The target is a rhodanese-like domain-containing protein from the Asgard group, with this sequence: MSWLIEIISREDLWSKIEKGDKFKLLDVRDTPDYKREHIVGALHVLIAKMDKKNLKKLLSEDDLIITYSKDVDCPASGIAAVKLQNLGYKNVLRYRGGWQEWKNSNLPTE

The starting binder was an antibody Fv, numbered here sequentially along each chain: VH: QVQLVQSGAEVKKPGASVKVSCKASGYTFTLYYMHWVRQAPGQGLEWMGYINPFSGKTKYNEKFKGKATMTSDTSASTAYMELSSLRSDDTAVYYCARSRLIRPYPLDYWGQGTTVTVSS VL: DIVMTQSPSTLSASVGDRVTITCKASQSISDDLAWYQQKPGKAPKLLISDASSLQSGVPSRFSGSGSGTEFTLTISSLQPDDFATYFCQQNYDSTLTFGQGTKLEIK

The predicted pose of the binder on its target:
């Protein structure tokens, strides 16, 4: 049985923000990139530090969780999403377009 | 320091309108929803709705649709709420409060409140 | 809308008492609950987010617990500054709702 990670588009991610939908957004890029600039409201989580203990500080098991990384070619957001599923987080989406697509679209960052 | 400073108290007659302002400082205005919350004298808190200042999109509590109109001016970092066709039971303190654009969002900073009194 | 029901409506207590305020949701809201403190003539102040996460600057005598439909706010040793009205609020749905409030009065 293979695990499929559902992908969310830039448009649908922005629509969730506009509608005030409940979700957690995880930036899995390196710390310097996150600190320099990231998608509005993103939490920083390094894949190497994804374990149940660290994640319980940020996430509930029933949260809708959306991962993103650098750009469309970077596998990190997919790797993070699979790791979250293996840790028991049931509702995980991958924003594959990532930081680069969001930034190029002039959508909110911080 | 994050600060939300609201316009001063208003006394209005039934049938009039009032526009309350909420000027934000100490943070990036377009990165937070701005909510409006009503508190009638001696009563609890009622959520009225919010505006997303980045897009201008709003969500209203059904109870206040047609009564309240929420707008913002991003160049002035200011949110507004207009109440129309005022009645005496619109007498209340009206608060602005912010939350992150992404859920979950508590209302982490509040304005000082604007008292609106509607009397004939 | 998700209805939030607090109990008790009014609570009389003395300095040093342990007090507990409860909040019940009409459906499961996971841990998406906040607690606010409001003193007369003042805006509400956020105390607790995500049912149990204490906001910076809030004294450690405050604690929150619960998930799903039932939540509690506890003050372990009541201080004079704690006499106020307390509100719970769910942020599970994009339509936010508050409990009706609990007034904590000095005995």

Every structure and every effect on binding that follows was predicted by computer rather than measured.

The first variant combined heavy-chain Phe54→Ile and Ile102→Val. Phe54, in CDR-H2, rested against the target's Trp14, Leu107 and Pro108, while Ile102, in CDR-H3, nestled among its Ile17, Phe23, Leu25 and Gly41. Under these mutations, predicted affinity fell steeply, and the starting design remained the running best. The complex could not be modelled reliably. Both side chains had shrunk, perhaps leaving hydrophobic surface uncovered, though either could have been responsible.

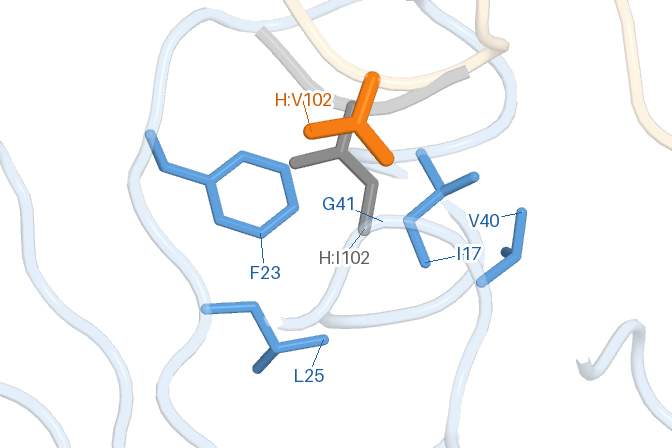
Heavy-chain Ile102→Val, with the old side chain in gray, the new one in orange, and target Ile17, Phe23, Leu25, Val40 and Gly41 in blue. Each close-up shows one of several predicted models, with close polar atoms joined by dashes; some don't hold up in repeat predictions, and the text doesn't count them.

Next came heavy-chain Asn52→Leu, in CDR-H2, where the asparagine only grazed target Trp14 and Glu18. So here was the deal: this variant was predicted to bind far better, and it became the running best. Leu52 settled against both residues, and heavy-chain Tyr50 gained a hydrogen bond to the Glu18 backbone, although heavy-chain Leu31 let go of target Thr109 and Glu110. A nonpolar side chain probably suited the tryptophan ring and the glutamate's carbon stem better than a polar amide had.

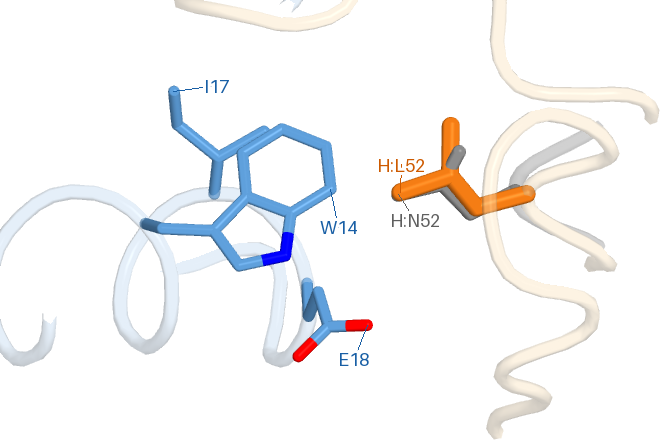
Heavy-chain Asn52→Leu beside target Trp14, Ile17 and Glu18.

On that background came heavy-chain Ser55→Lys and Arg103→Met. Ser55, in CDR-H2, hydrogen-bonded to target Glu18, and Arg103, in CDR-H3, lay against target Lys22. With this pair, the binder's modelled hold loosened, and neither mutation was kept. Met103 still met Lys22, but Lys55 hardly engaged Glu18. Losing the serine's short, well-placed hydrogen bond may have cost more than an opposite charge could repay.

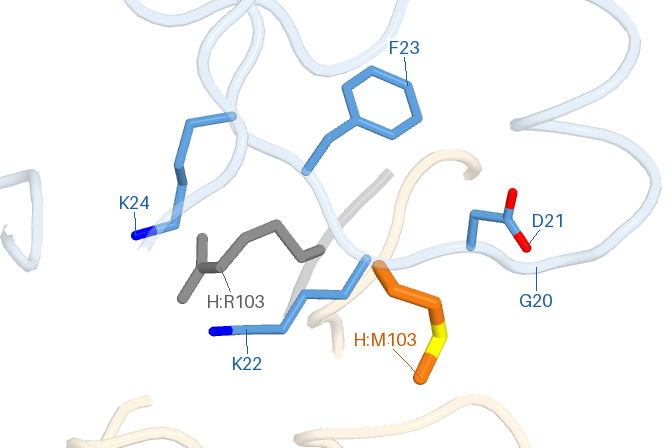
Heavy-chain Arg103→Met alongside the target stretch from Gly20 to Lys24.

Heavy-chain Leu31→Pro changed a CDR-H1 residue that leaned on target Pro108. The binder with proline was a far weaker predicted hit than the running best, and was dropped. No dependable binding geometry emerged. Proline restricts the backbone and lacks an amide hydrogen, so it may have distorted the loop.

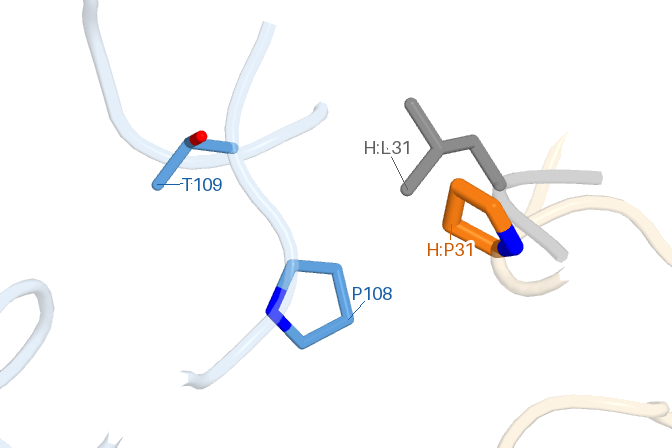
Heavy-chain Leu31→Pro near target Pro108 and Thr109.

Heavy-chain Phe54→Leu replaced just the ring that lay against target Trp14, Leu107 and Pro108. Applied to the running best, it strongly disfavored predicted binding and was set aside. The binder could not be placed with any certainty. Since leucine is also hydrophobic, this patch seemed to need phenylalanine's size or flat face, which also fitted the earlier isoleucine variant.

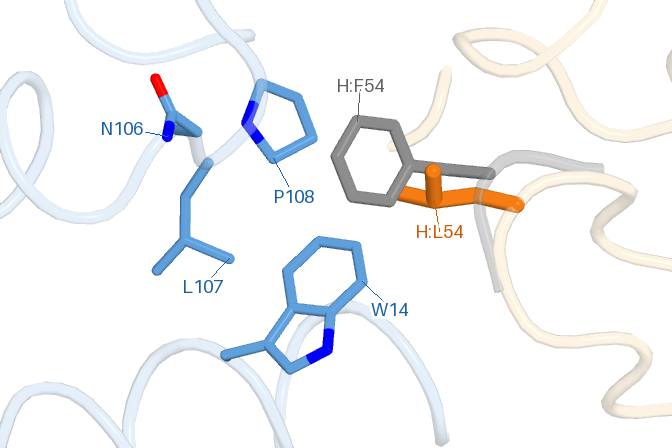
Heavy-chain Phe54→Leu with target Trp14, Asn106, Leu107 and Pro108.

In CDR-H3, heavy-chain Arg100→Glu was paired with Tyr105→His. Arg100 formed a salt bridge with target Glu110, while Tyr105 had no lasting contact. Under these mutations, computed affinity moved downward, so the running best stood. Neither new residue held on to the target, though heavy-chain Ile102 picked up target Val40. Turning a salt bridge into a pair of like charges was the likelier cause, but the histidine may have contributed.

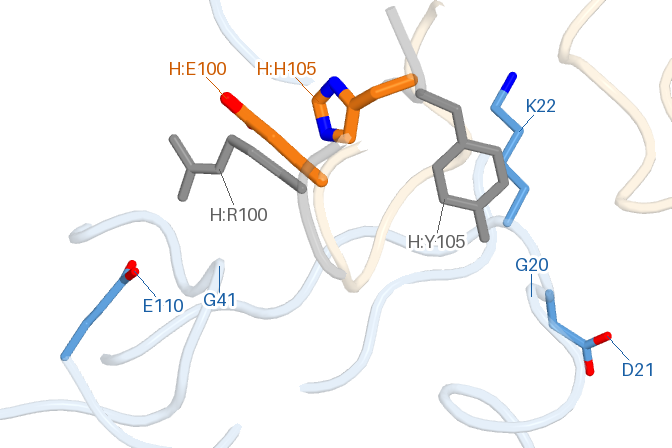
Heavy-chain Arg100→Glu and Tyr105→His with target Gly20, Asp21, Lys22, Gly41 and Glu110.

Then came heavy-chain Ile102→Thr and Arg103→Ser. The isoleucine touched target Ile17, Phe23, Leu25 and Gly41, and the arginine touched target Lys22. The upshot was that this variant was expected to bind worse, and it was left behind. Thr102 kept Phe23 and Gly41, hydrogen-bonding to the latter's backbone, but lost Ile17 and Leu25. Ser103 met target Lys22 and Lys24, and light-chain Ser94 hydrogen-bonded to the target's Lys19 backbone. The added polar contacts apparently could not replace hydrophobic burial.

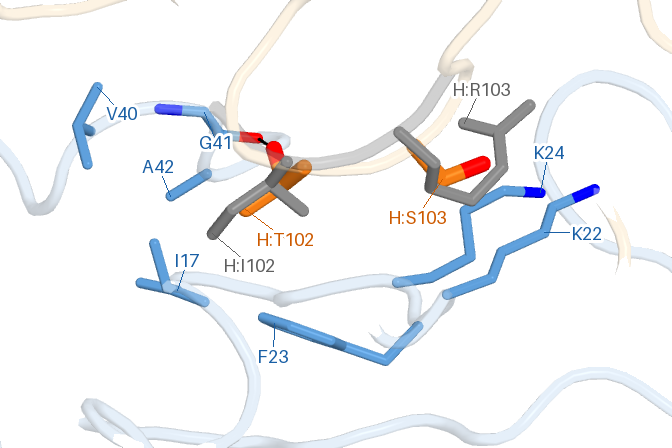
Heavy-chain Ile102→Thr and Arg103→Ser among target Ile17, Lys22, Phe23, Lys24 and Gly41.

Heavy-chain Arg103→Ser appeared again, now with Tyr33→Glu in CDR-H1. Tyr33 hydrogen-bonded to the target's Ile17 backbone, while Arg103 rested on its Lys22. With these mutations, the predicted hold loosened sharply, and both were discarded. There was no trustworthy structure to inspect, but placing a carboxylate near target Glu18, where a ring had been, was plausibly costly.

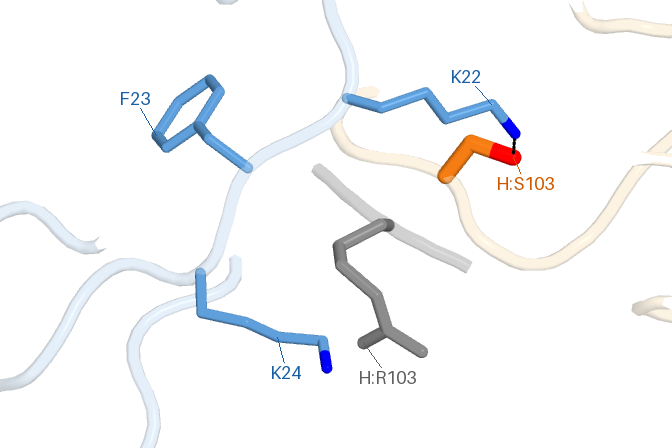
Heavy-chain Arg103→Ser beside target Lys22, Phe23 and Lys24.

Another variant joined heavy-chain Leu31→His and Tyr33→Phe, altering the contact with target Pro108 and the hydrogen bond to the target's Ile17 backbone. This binder was a stronger predicted hit than the running best, and took its place. His31 stayed on Pro108, while Phe33, lacking the hydroxyl, merely brushed target Ile17, Glu18 and Gly20. That hydrogen bond therefore seemed dispensable, but the contacts did not explain the gain, and neither mutation could be credited alone.

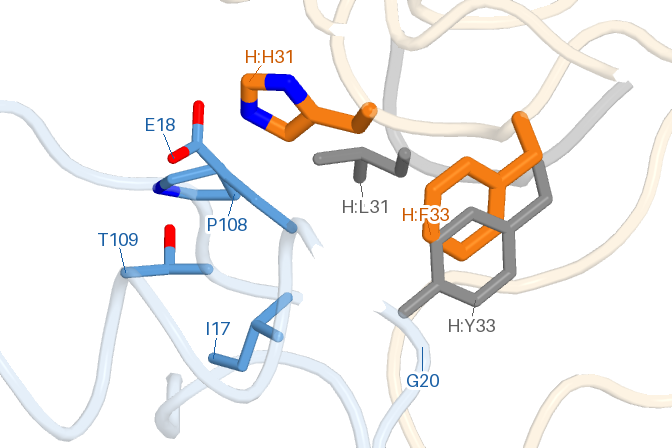
Heavy-chain Leu31→His and Tyr33→Phe with target Ile17, Glu18, Gly20, Pro108 and Thr109.

Heavy-chain Leu101→Ile and Ile102→Asp followed, in CDR-H3. Leu101 sat against target Ile17, Val40 and Pro108, and Ile102 against target Ile17, Phe23, Leu25, Val40 and Gly41. Applied to the running best, the pair heavily disfavored modelled binding and was not retained. Ile101 lost Pro108, and Asp102 kept only Gly41. Burying a charge is expensive, which probably kept the aspartate off the hydrophobic patch.

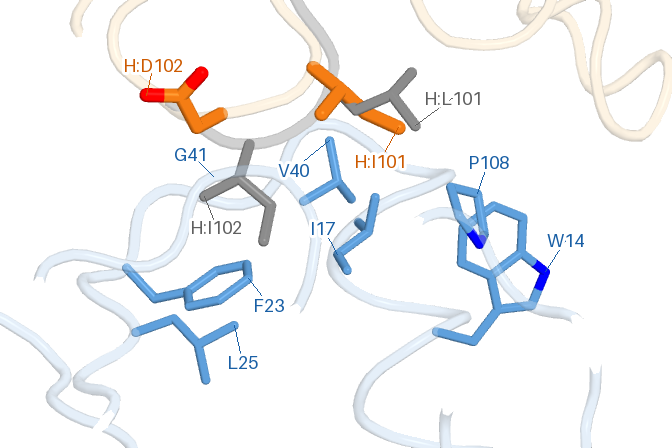
Heavy-chain Leu101→Ile and Ile102→Asp among target Ile17, Phe23, Leu25, Val40, Gly41 and Pro108.

Heavy-chain Tyr105→Arg changed a residue that still had no stable partner on the target. Under this mutation, predicted affinity dropped a long way, and the tyrosine stayed. Arg105 did reach target Gly20 and hydrogen-bond to its backbone, but heavy-chain Arg103 now lay close to target Lys22. Crowded positive charge may have outweighed the new bond.

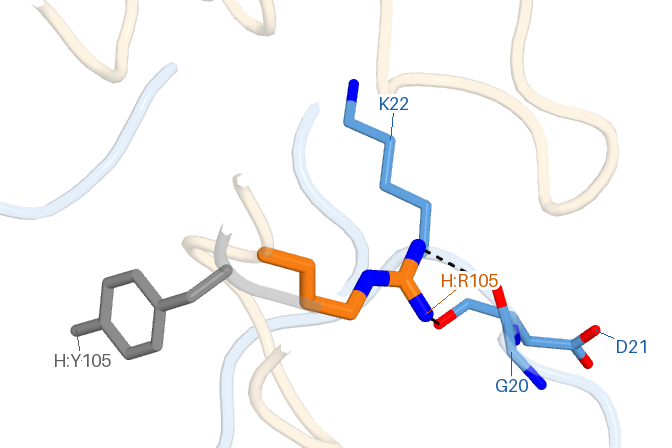
Heavy-chain Tyr105→Arg near target Gly20, Asp21 and Lys22.

Heavy-chain Tyr50→Trp came with Leu101→Asp. Tyr50, in CDR-H2, hydrogen-bonded to the target backbone at Glu18 and Lys19, and Leu101 covered target Ile17, Val40 and Pro108. Here the verdict was far worse predicted binding, so the running best was unchanged. The binder's position was uncertain. Tryptophan lacks the tyrosine hydroxyl, and aspartate suits a nonpolar surface poorly, so either could have hurt.

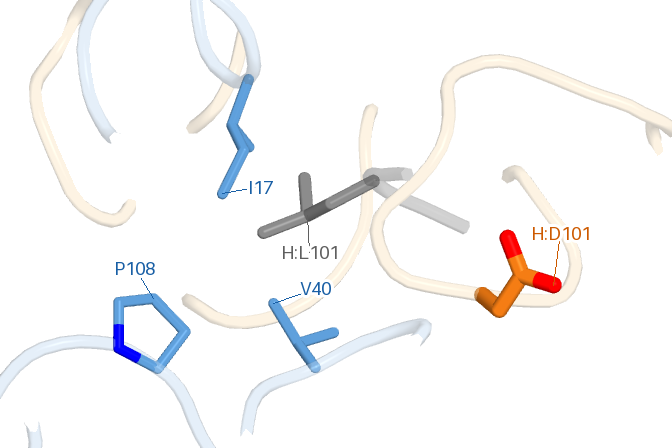
Heavy-chain Leu101→Asp, laid onto the earlier design's pose, with target Ile17, Val40 and Pro108.

Heavy-chain Leu101→Asp was then combined with Ile102→Leu. Between them, the old residues spanned target Ile17, Phe23, Leu25, Val40, Gly41 and Pro108. With this pair, the computed hold slackened greatly, and the variant was dropped. Again no convincing complex formed. Suspicion fell on the aspartate, shared with the previous variant, although it was never tested alone.

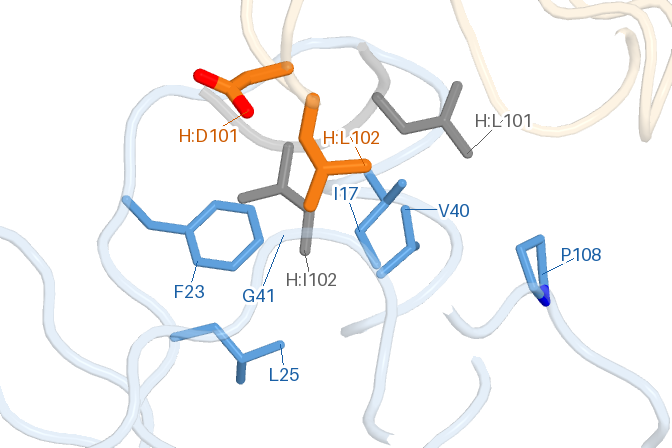
Heavy-chain Leu101→Asp and Ile102→Leu with target Ile17, Phe23, Leu25, Val40, Gly41 and Pro108.

Next were heavy-chain Ile102→Asp and Arg103→Trp. Ile102 occupied the patch around target Phe23 and Leu25, and Arg103 by now rested on target Lys24. This binder was a much weaker predicted hit than the running best, and went no further. Trp103 spread over target Lys22, Phe23 and Lys24, while heavy-chain Tyr105 met target Gly20 and hydrogen-bonded to the neighboring Asp21 backbone. Yet Asp102 again kept only Gly41, suggesting that extra contacts nearby could not compensate for vacating the patch.

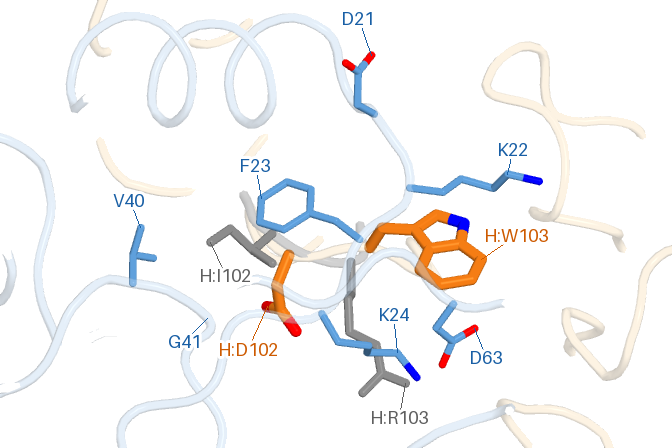
Heavy-chain Ile102→Asp and Arg103→Trp with target Asp21, Lys22, Phe23, Lys24, Val40 and Gly41.

Heavy-chain Ile102→Leu was also tried with Pro106→Leu. Ile102 contacted target Ile17, Phe23, Leu25, Val40 and Gly41, whereas Pro106, further along CDR-H3, made no persistent contact. Applied together, these mutations favored predicted binding, giving a new running best. Leu102 kept all those partners except Val40, and Leu106 had no regular partner. Heavy-chain Tyr105 now lay against target Gly20 and hydrogen-bonded to its backbone. Replacing proline may have let the loop settle differently, though the two mutations' effects could not be separated.

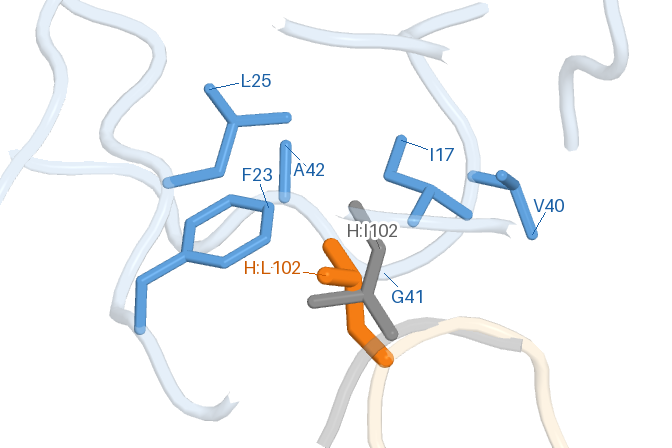
Heavy-chain Ile102→Leu among target Ile17, Phe23, Leu25, Val40 and Gly41.

Light-chain Asp93→Ser altered a CDR-L3 residue with no consistent target contact. Under this mutation, predicted affinity hardly moved, and it was not carried forward. The serine did not engage the target either, so this position probably lay outside the working interface.

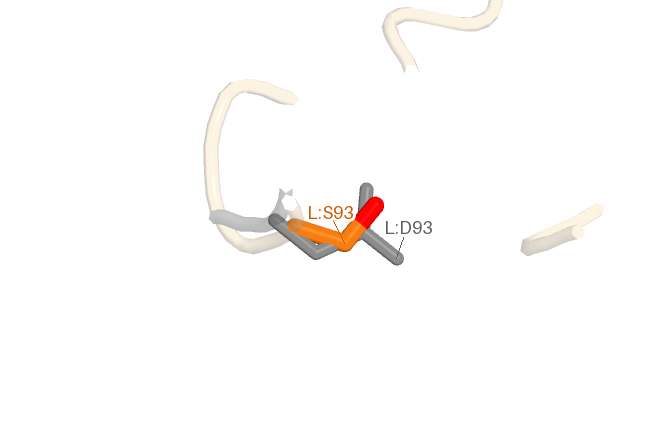
Light-chain Asp93→Ser, with no target residue near enough to be drawn.

Heavy-chain Leu102→Val shortened the side chain touching target Ile17, Phe23, Leu25 and Gly41. The story here was far worse predicted binding, so leucine stayed. Valine retained only Gly41. Although hydrophobic, it apparently lacked the reach of leucine or isoleucine, which may also have mattered in the first variant.

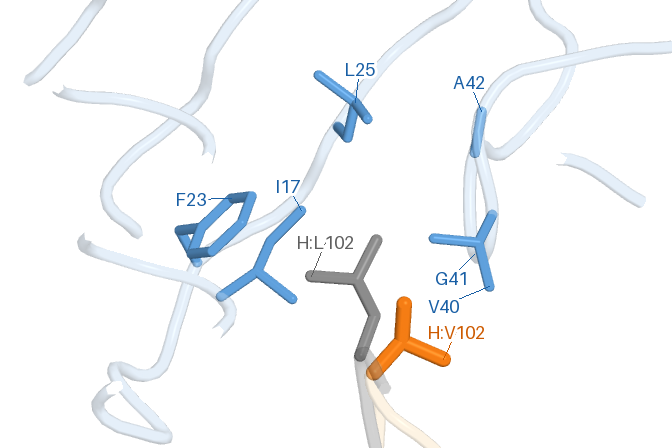
Heavy-chain Leu102→Val with target Ile17, Phe23, Leu25, Val40 and Gly41.

Light-chain Asp32→Gln, in CDR-L1, replaced a residue that formed a salt bridge with target Lys22. With glutamine, the modelled hold was essentially unchanged, and the running best stood. Gln32 hydrogen-bonded to the same lysine, suggesting that a neutral polar partner served about as well as a charged one.

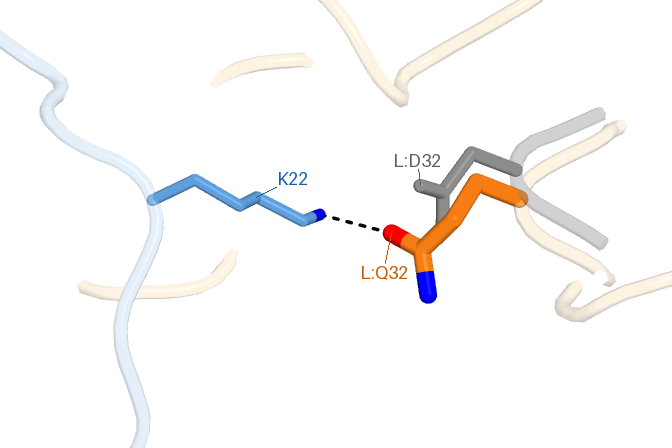
Light-chain Asp32→Gln beside target Lys22.

The best design overall, predicted to bind far better than the start, carried heavy-chain Leu31→His, Tyr33→Phe, Asn52→Leu, Ile102→Leu and Pro106→Leu: VH: QVQLVQSGAEVKKPGASVKVSCKASGYTFTHYFMHWVRQAPGQGLEWMGYILPFSGKTKYNEKFKGKATMTSDTSASTAYMELSSLRSDDTAVYYCARSRLLRPYLLDYWGQGTTVTVSS VL: DIVMTQSPSTLSASVGDRVTITCKASQSISDDLAWYQQKPGKAPKLLISDASSLQSGVPSRFSGSGSGTEFTLTISSLQPDDFATYFCQQNYDSTLTFGQGTKLEIK

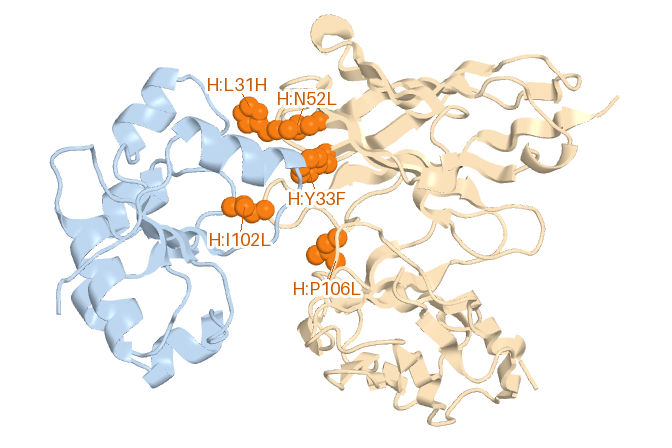
The whole final complex, with the target in pale blue, the binder in pale orange, and side chains that differ from the start as orange spheres.

So what did this target want? The predictions favored well-fitted hydrophobic side chains in two heavy-chain clusters. In CDR-H2, that meant an aromatic ring at 54 against target Trp14, Leu107 and Pro108, and leucine at 52 against target Trp14 and Glu18, the only gain traced to a single mutation. In CDR-H3, it meant leucine at 101 over target Ile17, Val40 and Pro108, and leucine or isoleucine at 102, long enough to reach target Phe23 and Leu25.

Around those clusters, the predictions favored keeping heavy-chain Tyr50 and Tyr105 for hydrogen bonds to the target backbone, Ser55 for target Glu18, and Arg100 for target Glu110. Heavy-chain His31 and Phe33, which ended up against target Pro108 and Glu18, were favored as a pair, as were Leu102 and Leu106. Light-chain position 32 could offer target Lys22 either aspartate or glutamine.

The predictions argued against proline at heavy-chain 31, an aliphatic residue at 54, valine at 102 and arginine at 105. Less certainly, because the mutations came in pairs, they also disfavored acids at heavy-chain 33, 100, 101 and 102, and threonine at 102. New hydrogen bonds never made up, in predicted binding, for leaving the hydrophobic patch uncovered.